# Reading side-chain swaps in a minibinder against a DUF1993 protein

The binder covers a surface of loops and helices on its target, a DUF1993 domain-containing protein from Agarivorans. This surface mixes exposed phenylalanines, a helix bearing an arginine, and a long loop with acidic and polar side chains.

Target sequence: MTDPKPNKLYQLSVPLFLHYLNQLDELLSDMQLFAEEQGLSEAQLLAAKLADDMFPLGQQISTAIGFSLRCCLPLAGQDIENFSPELISYQSLQQQLHSSVRCLQQLKAEQFEQSTPSNISTQAGFAKLSLSPSEYLQQYMLPNFFFHYTMSYAILRQQGMPLSKQNFDGYHQYPAGFSF

Starting binder, 65 residues: MTRRTEADAEELADSRTVEEIREILRANGLAAFLERLESEEDLREFYFWWLRDGDDALAFLARKR

Predicted starting complex, target first:
Amino acid sequence: MTDPKPNKLYQLSVPLFLHYLNQLDELLSDMQLFAEEQGLSEAQLLAAKLADDMFPLGQQISTAIGFSLRCCLPLAGQDIENFSPELISYQSLQQQLHSSVRCLQQLKAEQFEQSTPSNISTQAGFAKLSLSPSEYLQQYMLPNFFFHYTMSYAILRQQGMPLSKQNFDGYHQYPAGFSF
Amino acid sequence: MTRRTEADAEELADSRTVEEIREILRANGLAAFLERLESEEDLREFYFWWLRDGDDALAFLARKR
Repeated sequence: MTDPKPNKLYQLSVPLFLHYLNQLDELLSDMQLFAEEQGLSEAQLLAAKLADDMFPLGQQISTAIGFSLRCCLPLAGQDIENFSPELISYQSLQQQLHSSVRCLQQLKAEQFEQSTPSNISTQAGFAKLSLSPSEYLQQYMLPNFFFHYTMSYAILRQQGMPLSKQNFDGYHQYPAGFSF
Repeated sequence: MTRRTEADAEELADSRTVEEIREILRANGLAAFLERLESEEDLREFYFWWLRDGDDALAFLARKR
């Protein structure tokens, strides 16, 4: 095979999530070192939150990881599955992330062309939505992934972790020690 | 880490006791949400959706719903 046709839904979804899950994997490793340096227990860091009625850090990370599969599996014509732990810890989050990455890596571009349903049903709070595949990806799933991903970044920054957009997106580069 | 489908989440939500669900949610830092889940039905619905996608579980925190 010399000229495979790229699938637009695949190219706009799976590689994007794999990139940001790699960034999140690095954040998971870095935040453990940060917690050790600060004398914070695992439970203390994972329970940190921006408001009493918002998800704590551990849940924000787990939910972000879950949105990658919740997005890509229906686009590939598969039932939603996830690897979210019942008990959130550094180890269980790392396992959830690695298992989710392996699941995404097994998806084939052809599925996003041949098996994608014409509409995808999802619940958003009290709303019941039926969205086209492109609308599901671009207007709903990606923003919600980045909502929880960004909350994770913000909580860690509030805790004093020296992060910048280099950690967030892997595209920015800054001198050693820079934080933002 | 065990792969979980919607059917797996439903089985967990049906089979765990109220006390088990409450302890799991507390252990994950979600104690503030437990105070807003007054009925067993609301607690099990919250837990079911939490096992699936986290944020849709928040719909069951409304007392009138």

All structures and outcomes here are computed, and none has been tested by experiment. Each design makes its swaps on the best binder so far, called the template.

## Design 1: M1S, R4L, L12Y, R16K

Is binding to the target preserved with M1S, R4L, L12Y and R16K?

Prediction: No, it's reduced. In the template, binder M1 lies against target F83, P85 and Q95, and binder R4 hydrogen-bonds to target N82 and S84. Binder R16 forms a salt bridge with target E86, which binder L12 only grazes. The variant cannot be placed reliably. Shortening the methionine or removing the arginines' polar groups could be responsible, but no swap is isolated.

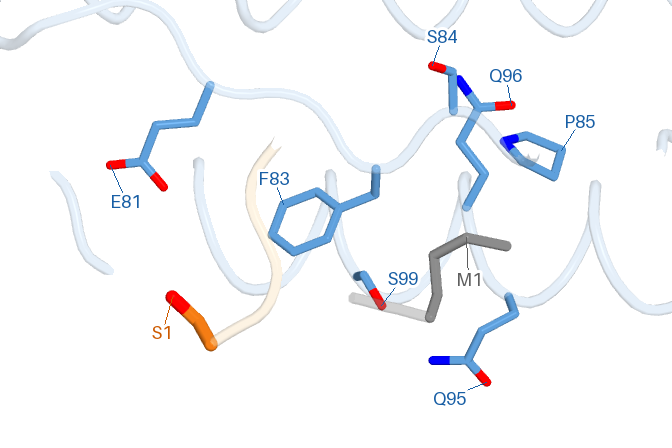
M1S overlaid on the template's pose, with the old side chain gray, the new one orange, and target residues including F83, P85 and Q95 blue. These views use one predicted model apiece and draw its polar contacts as dashes; a bond that most other predictions lack is treated as absent in the text.

## Design 2: L30F

Does L30F reduce the binder's affinity for the target?

Prediction: Yes, affinity seems to decrease. L30, in the binder's third helix, rests on target F55 and P56. With phenylalanine there, no dependable complex emerges. Both residues are hydrophobic, so the likely problem is fit: a broad, rigid ring may not go where leucine does.

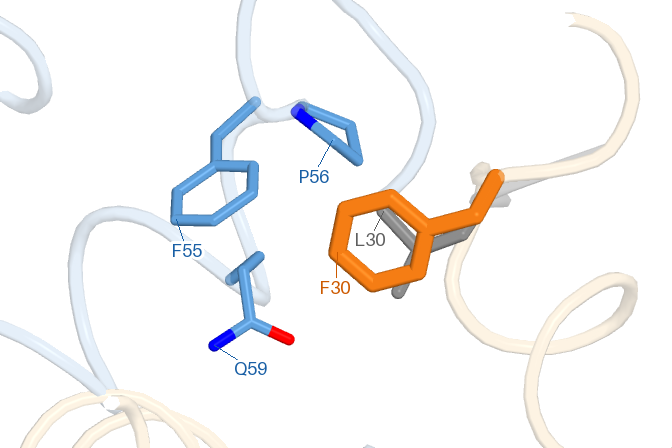
L30F overlaid on the template's pose beside target F55, P56 and Q59.

## Design 3: L58G

Does the L58G variant retain, exceed or fall short of the template's binding?

Prediction: It retains it. L58, in the binder's fifth helix, touches target F55, while glycine makes no lasting contact. Meanwhile, the backbone of binder G54 gains a hydrogen bond to target T63, and binder F60 replaces A62 against target F126. These adjustments may offset the loss. The template stays unchanged.

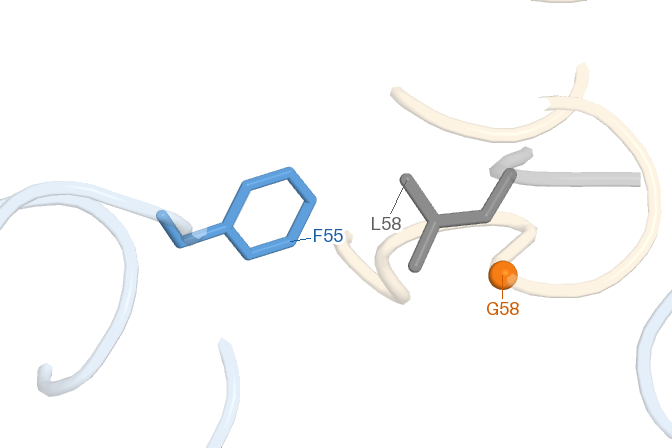
L58G beside target F55.

## Design 4: R4M, W49D, W50F

Do R4M, W49D and W50F damage binding to the target?

Prediction: They do; binding suffers. In the template's fourth helix, W49 brushes target Q123, while W50 hydrogen-bonds to target Q59 and lies against it and target E86. The variant's placement is uncertain. Methionine and phenylalanine cannot donate the side-chain hydrogen bonds of binder R4 and W50, and W49D trades a large ring for a charge. Any of these could contribute.

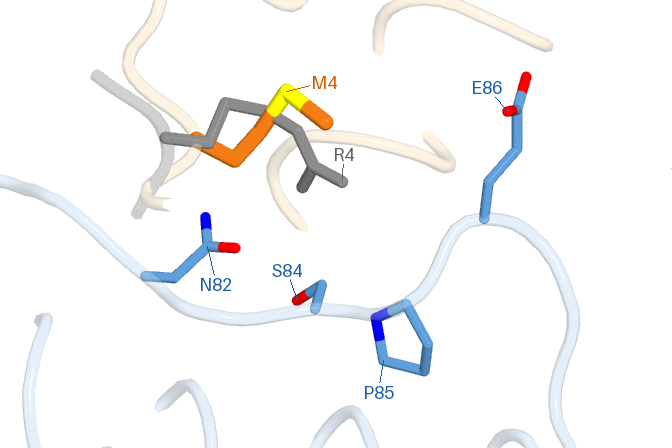
R4M near target N82, S84, P85 and E86.

## Design 5: R22E

Does the R22E variant gain or lose affinity compared with the template?

Prediction: It gains affinity. Position 22, in the binder's second helix, has no persistent target contact with either side chain. Elsewhere, binder R4 loses a hydrogen bond to target N82, so the contacts do not explain the gain. The charge reversal may act indirectly. This design becomes the template.

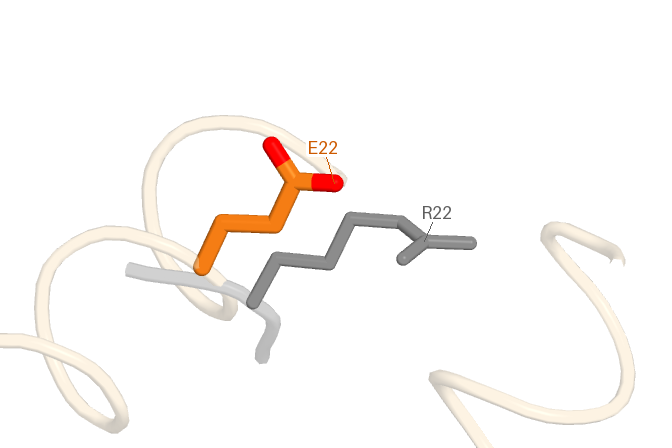
R22E, with no target residue close enough to draw.

## Design 6: W50F, R52F, D56Q

Is binding preserved with W50F, R52F and D56Q?

Prediction: Preserved and greatly improved. Binder F50 still lies against target Q59 and E86, without tryptophan's hydrogen bond. Binder F52 keeps the backbone hydrogen bond to target N82, adds one to target R70, and settles against target I80. Binder Q56 gives up aspartate's salt bridge with target R70 to meet target Q123 and bond to its backbone. Binder D55 also loses its bridge to that arginine.

A ring at binder position 52 plausibly suits this hydrophobic spot beside a positive charge better than arginine does, though the credit belongs to the group. The presence of W50F hints that the other swaps caused the trouble in design 4. All three swaps enter the template.

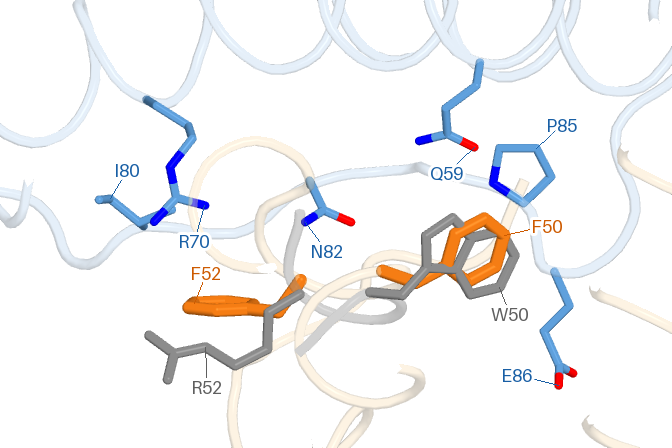
W50F and R52F among target Q59, R70, I80, N82 and E86.

## Design 7: L30E, F33R, D55A, L58P

Do L30E, F33R, D55A and L58P reduce affinity?

Prediction: Yes, affinity seems to decrease. Binder E30 only skims target P56, where leucine sat. Binder F33 covered target D53, M54 and F55, whereas its replacement just hydrogen-bonds to the backbone of target D53. Binder A55 loses target F67, and binder P58 loses target F55. Stripping cover from these aromatic residues is a likely cost, and proline may also disturb the binder's fifth helix.

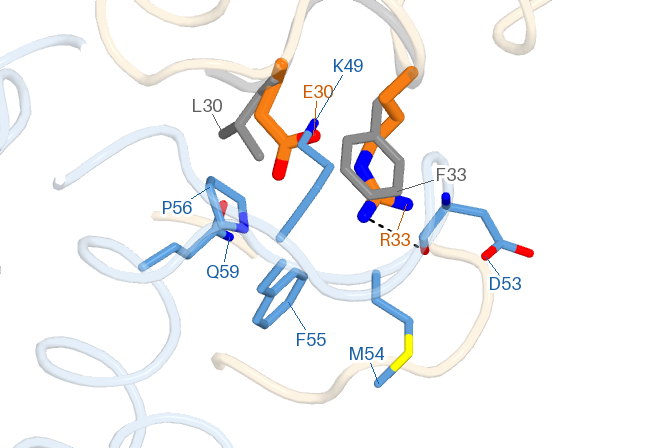
F33R and L30E near target D53, M54, F55 and P56.

## Design 8: R3F, F50N, F52E, L58K

Does a variant with R3F, F50N, F52E and L58K retain, exceed or fall short of the template's binding?

Prediction: It falls far short. R3F removes the charge that pairs with target E81. The other swaps put polar or charged groups where hydrophobic ones met target Q59, E86, I80 and F55. No trustworthy arrangement is found, and the blame cannot be divided among the swaps.

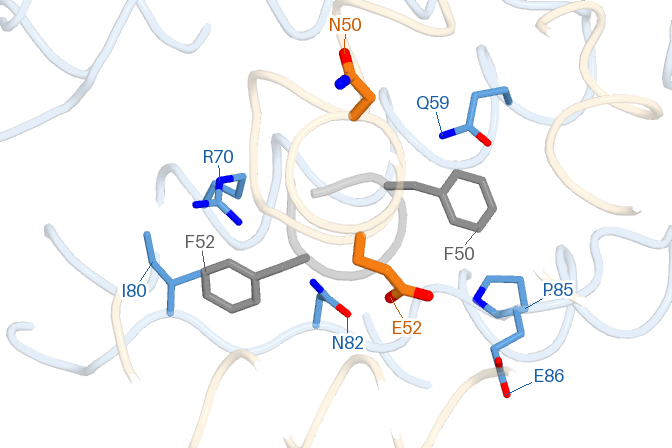
F52E and F50N overlaid on the template's pose near target Q59, R70, I80 and E86.

## Design 9: M1L, T2E, A9I, E35K

Do M1L, T2E, A9I and E35K damage binding?

Prediction: They don't; binding improves. Binder L1 keeps methionine's contacts with target F83, Q95 and Q96, exchanging target S92 for P85. Binder E2, like threonine, only grazes the target, binder I9 now brushes target N82, and binder position 35 stays out of the interface.

Elsewhere, binder L30, F50 and L51 gain packing against target F55, I88 and S84, respectively. A closer overall fit may explain the result better than any single swap. This design becomes the template.

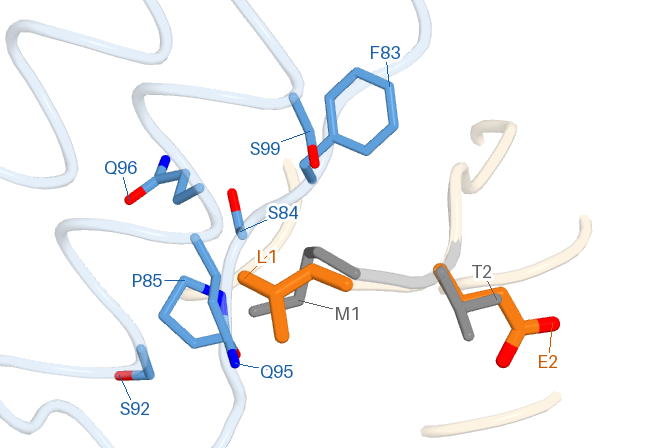
M1L and T2E near target F83, P85, Q95 and Q96.

## Design 10: R3I, R16Y, F50K, R63A

Does the binder gain or lose affinity with R3I, R16Y, F50K and R63A?

Prediction: It loses a great deal. The salt bridges from binder R3 and R16 to target E81 and E86 disappear, although binder Y16 hydrogen-bonds to the latter. Binder K50 reaches target Q59 but not I88, while binder A63 still touches target F126. Binder L1 also slips off target F83, P85 and Q96. The two arginines may help hold the binder's N-terminal region against the acidic loop.

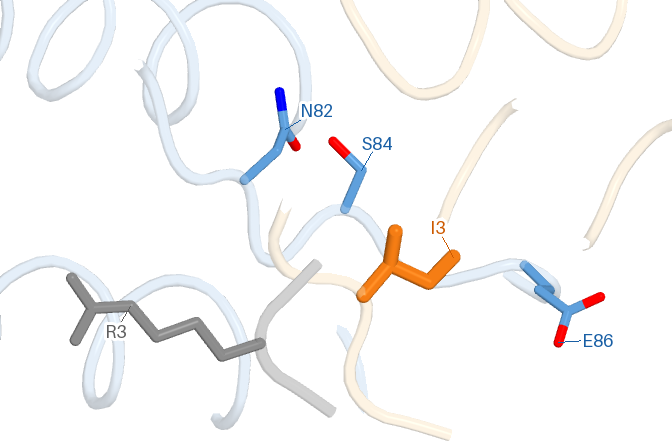
R3I near target N82, S84 and E86, with the old binder overlaid on the new pose.

## Design 11: A59V

Is binding preserved in the A59V variant?

Prediction: No, it's sharply reduced. A59, in the binder's fifth helix, sits against target G125, and the valine variant has no reliable bound position. Glycine lets a neighbour come very close to its backbone, so there is probably comfortable room for a methyl group but little more. Valine also favors helices less than alanine does.

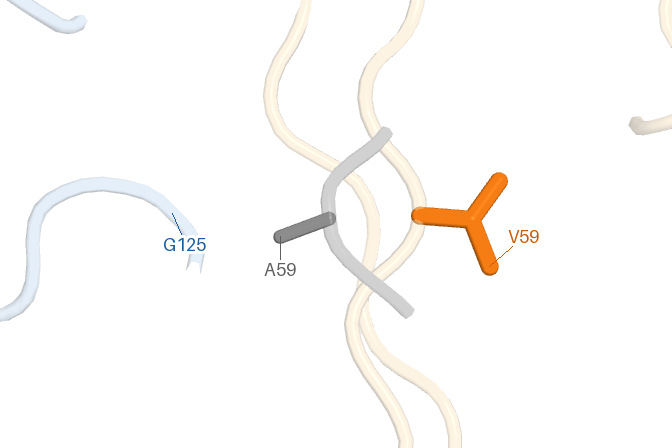
A59V overlaid on the template's pose beside target G125.

## Design 12: L1M, K35S, Q56D

Do L1M, K35S and Q56D reduce affinity?

Prediction: Yes, affinity seems to drop steeply. Binder M1 keeps leucine's partners and adds target S92, binder S35 remains away from the target, and binder D56 still touches target Q123. These local contacts hardly explain so large a drop. The losses lie elsewhere: binder F50 leaves target I88, and binder L51 loses its backbone bond to target N82 and its packing against target S84.

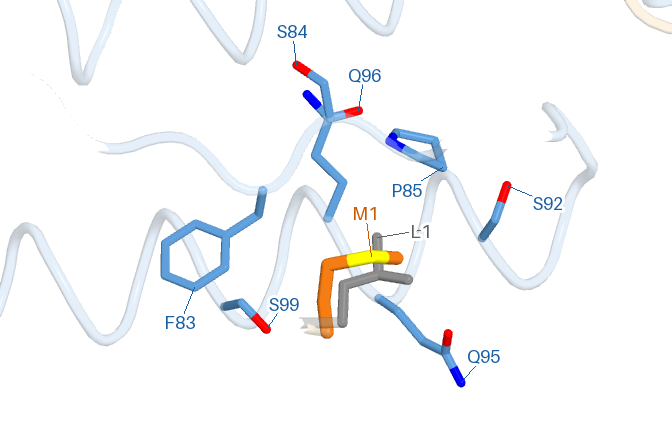
L1M among target F83, P85, S92, Q95 and Q96.

## Design 13: N28W, A57Y, A59L

Does a variant with N28W, A57Y and A59L retain, exceed or fall short of the template's binding?

Prediction: It falls far short. N28, in the binder's second helix, hydrogen-bonds to the backbone of target E86 and I88, an arrangement tryptophan is unlikely to copy. The two binder alanines, near target F55 and G125, also become much larger, and the variant cannot be docked with confidence. Crowding at binder position 59 would agree with design 11, but it is only one candidate.

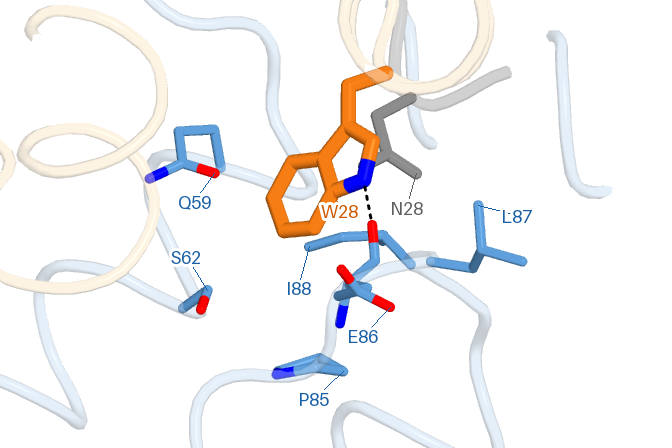
N28W near target E86, L87 and I88.

## Design 14: D53W, Q56Y, A59T

Do D53W, Q56Y and A59T damage binding?

Prediction: They do; binding suffers. W53, in a binder loop, lies against target R70 without aspartate's salt bridge, although binder D55 forms one instead. Binder Y56 hydrogen-bonds to target Q123 and reaches target G125, while binder T59 adds target F126 to alanine's contact.

However, binder F50 and L51 lose their packing against target I88 and S84, and binder F52 loses its bond to target R70. The added bulk may shift the binder's fourth helix.

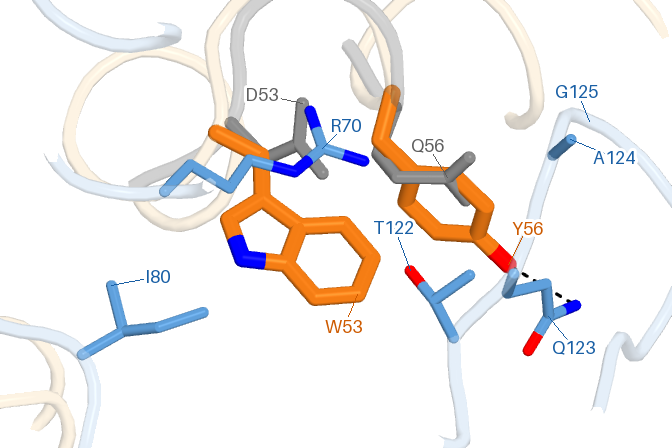
D53W and Q56Y near target R70, I80, Q123 and G125.

## Design 15: Y47F

Does the Y47F variant gain or lose affinity compared with the template?

Prediction: It loses affinity, by a wide margin. Y47, in the binder's fourth helix, rests on target E86 and hydrogen-bonds to it. Phenylalanine lacks only the hydroxyl, yet scarcely reaches that glutamate. Binder L51 also loses its packing against target S84, and binder D55 its hydrogen bond to target H148. This single swap suggests that the hydroxyl is an important anchor.

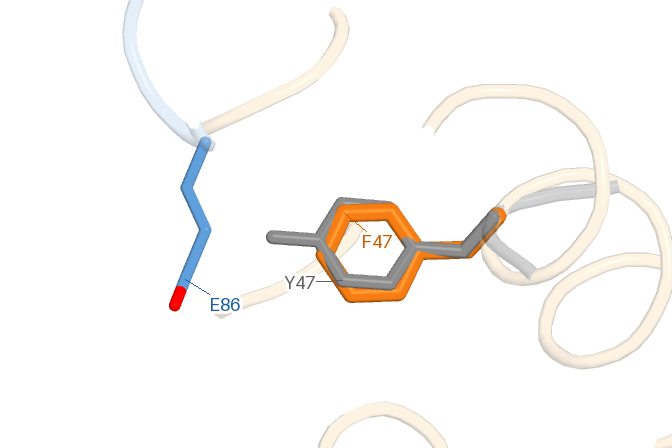
Y47F beside target E86.

## Design 16: F33N, D53W, A62F

Is binding preserved with F33N, D53W and A62F?

Prediction: Yes, essentially preserved. Binder N33 trades packing against target D53 and F55 for a hydrogen bond to the former's backbone. Binder W53 loses the salt bridge but spreads over target R70, I80 and Q123, while binder F62 leaves target F126.

The fourth helix suffers the same losses as in design 14, so those alone need not be decisive. New salt bridges, from binder R36 to target D53 and binder D55 to target R70, may compensate. The template is kept.

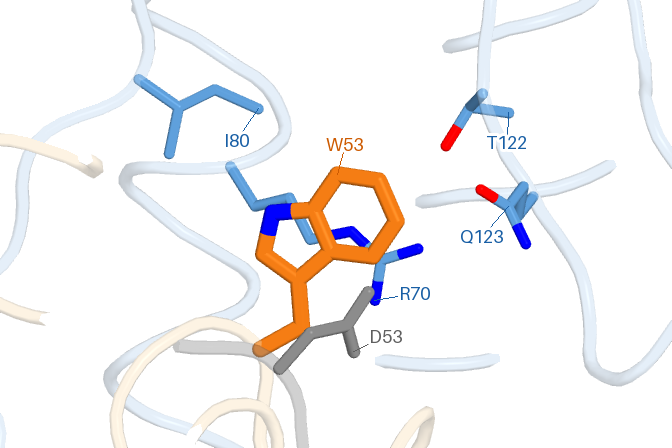
D53W near target R70, I80, T122 and Q123.

## What this target wants from a binder

Design 9 is the best overall and is predicted to bind far better than the start. It carries M1L, T2E, A9I, R22E, E35K, W50F, R52F and D56Q.

Final sequence: LERRTEADIEELADSRTVEEIEEILRANGLAAFLKRLESEEDLREFYFWFLFDGDQALAFLARKR

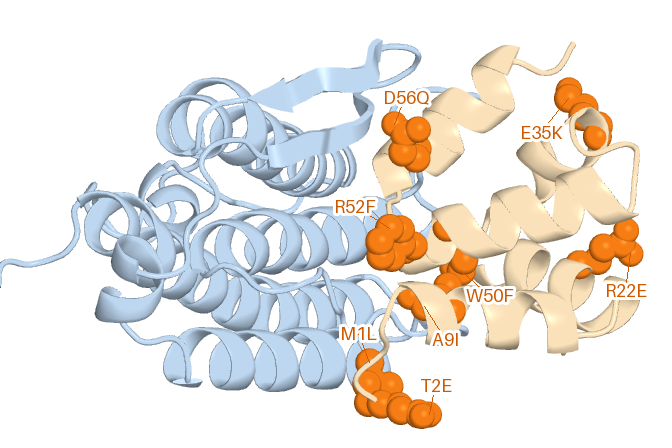
The final complex, with the target pale blue, the binder pale orange, and side chains that differ from the start as orange spheres.

The predictions favor polar partners for the target loop from E81 to I88. The clearest case is binder Y47, whose hydroxyl meets target E86. Grouped swaps also support keeping binder R3 and R16 for salt bridges, and R4 and N28 for hydrogen bonds.

Around these, they favor hydrophobic side chains of suitable size: binder L1 on target F83 and P85, binder L30 on target F55 and P56, binder F50 on target Q59 and I88, and binder F52 on target I80. Neutral binder Q56 beside target Q123 belongs to the favored combination, as does binder E22 away from the interface.

Binder position 58 tolerates glycine, and positions 33, 53 and 62 can change together at little predicted cost. The predictions argue against enlarging binder A59, placing phenylalanine at position 30, removing the hydroxyl at 47, or replacing several hydrophobic contacts with charged ones.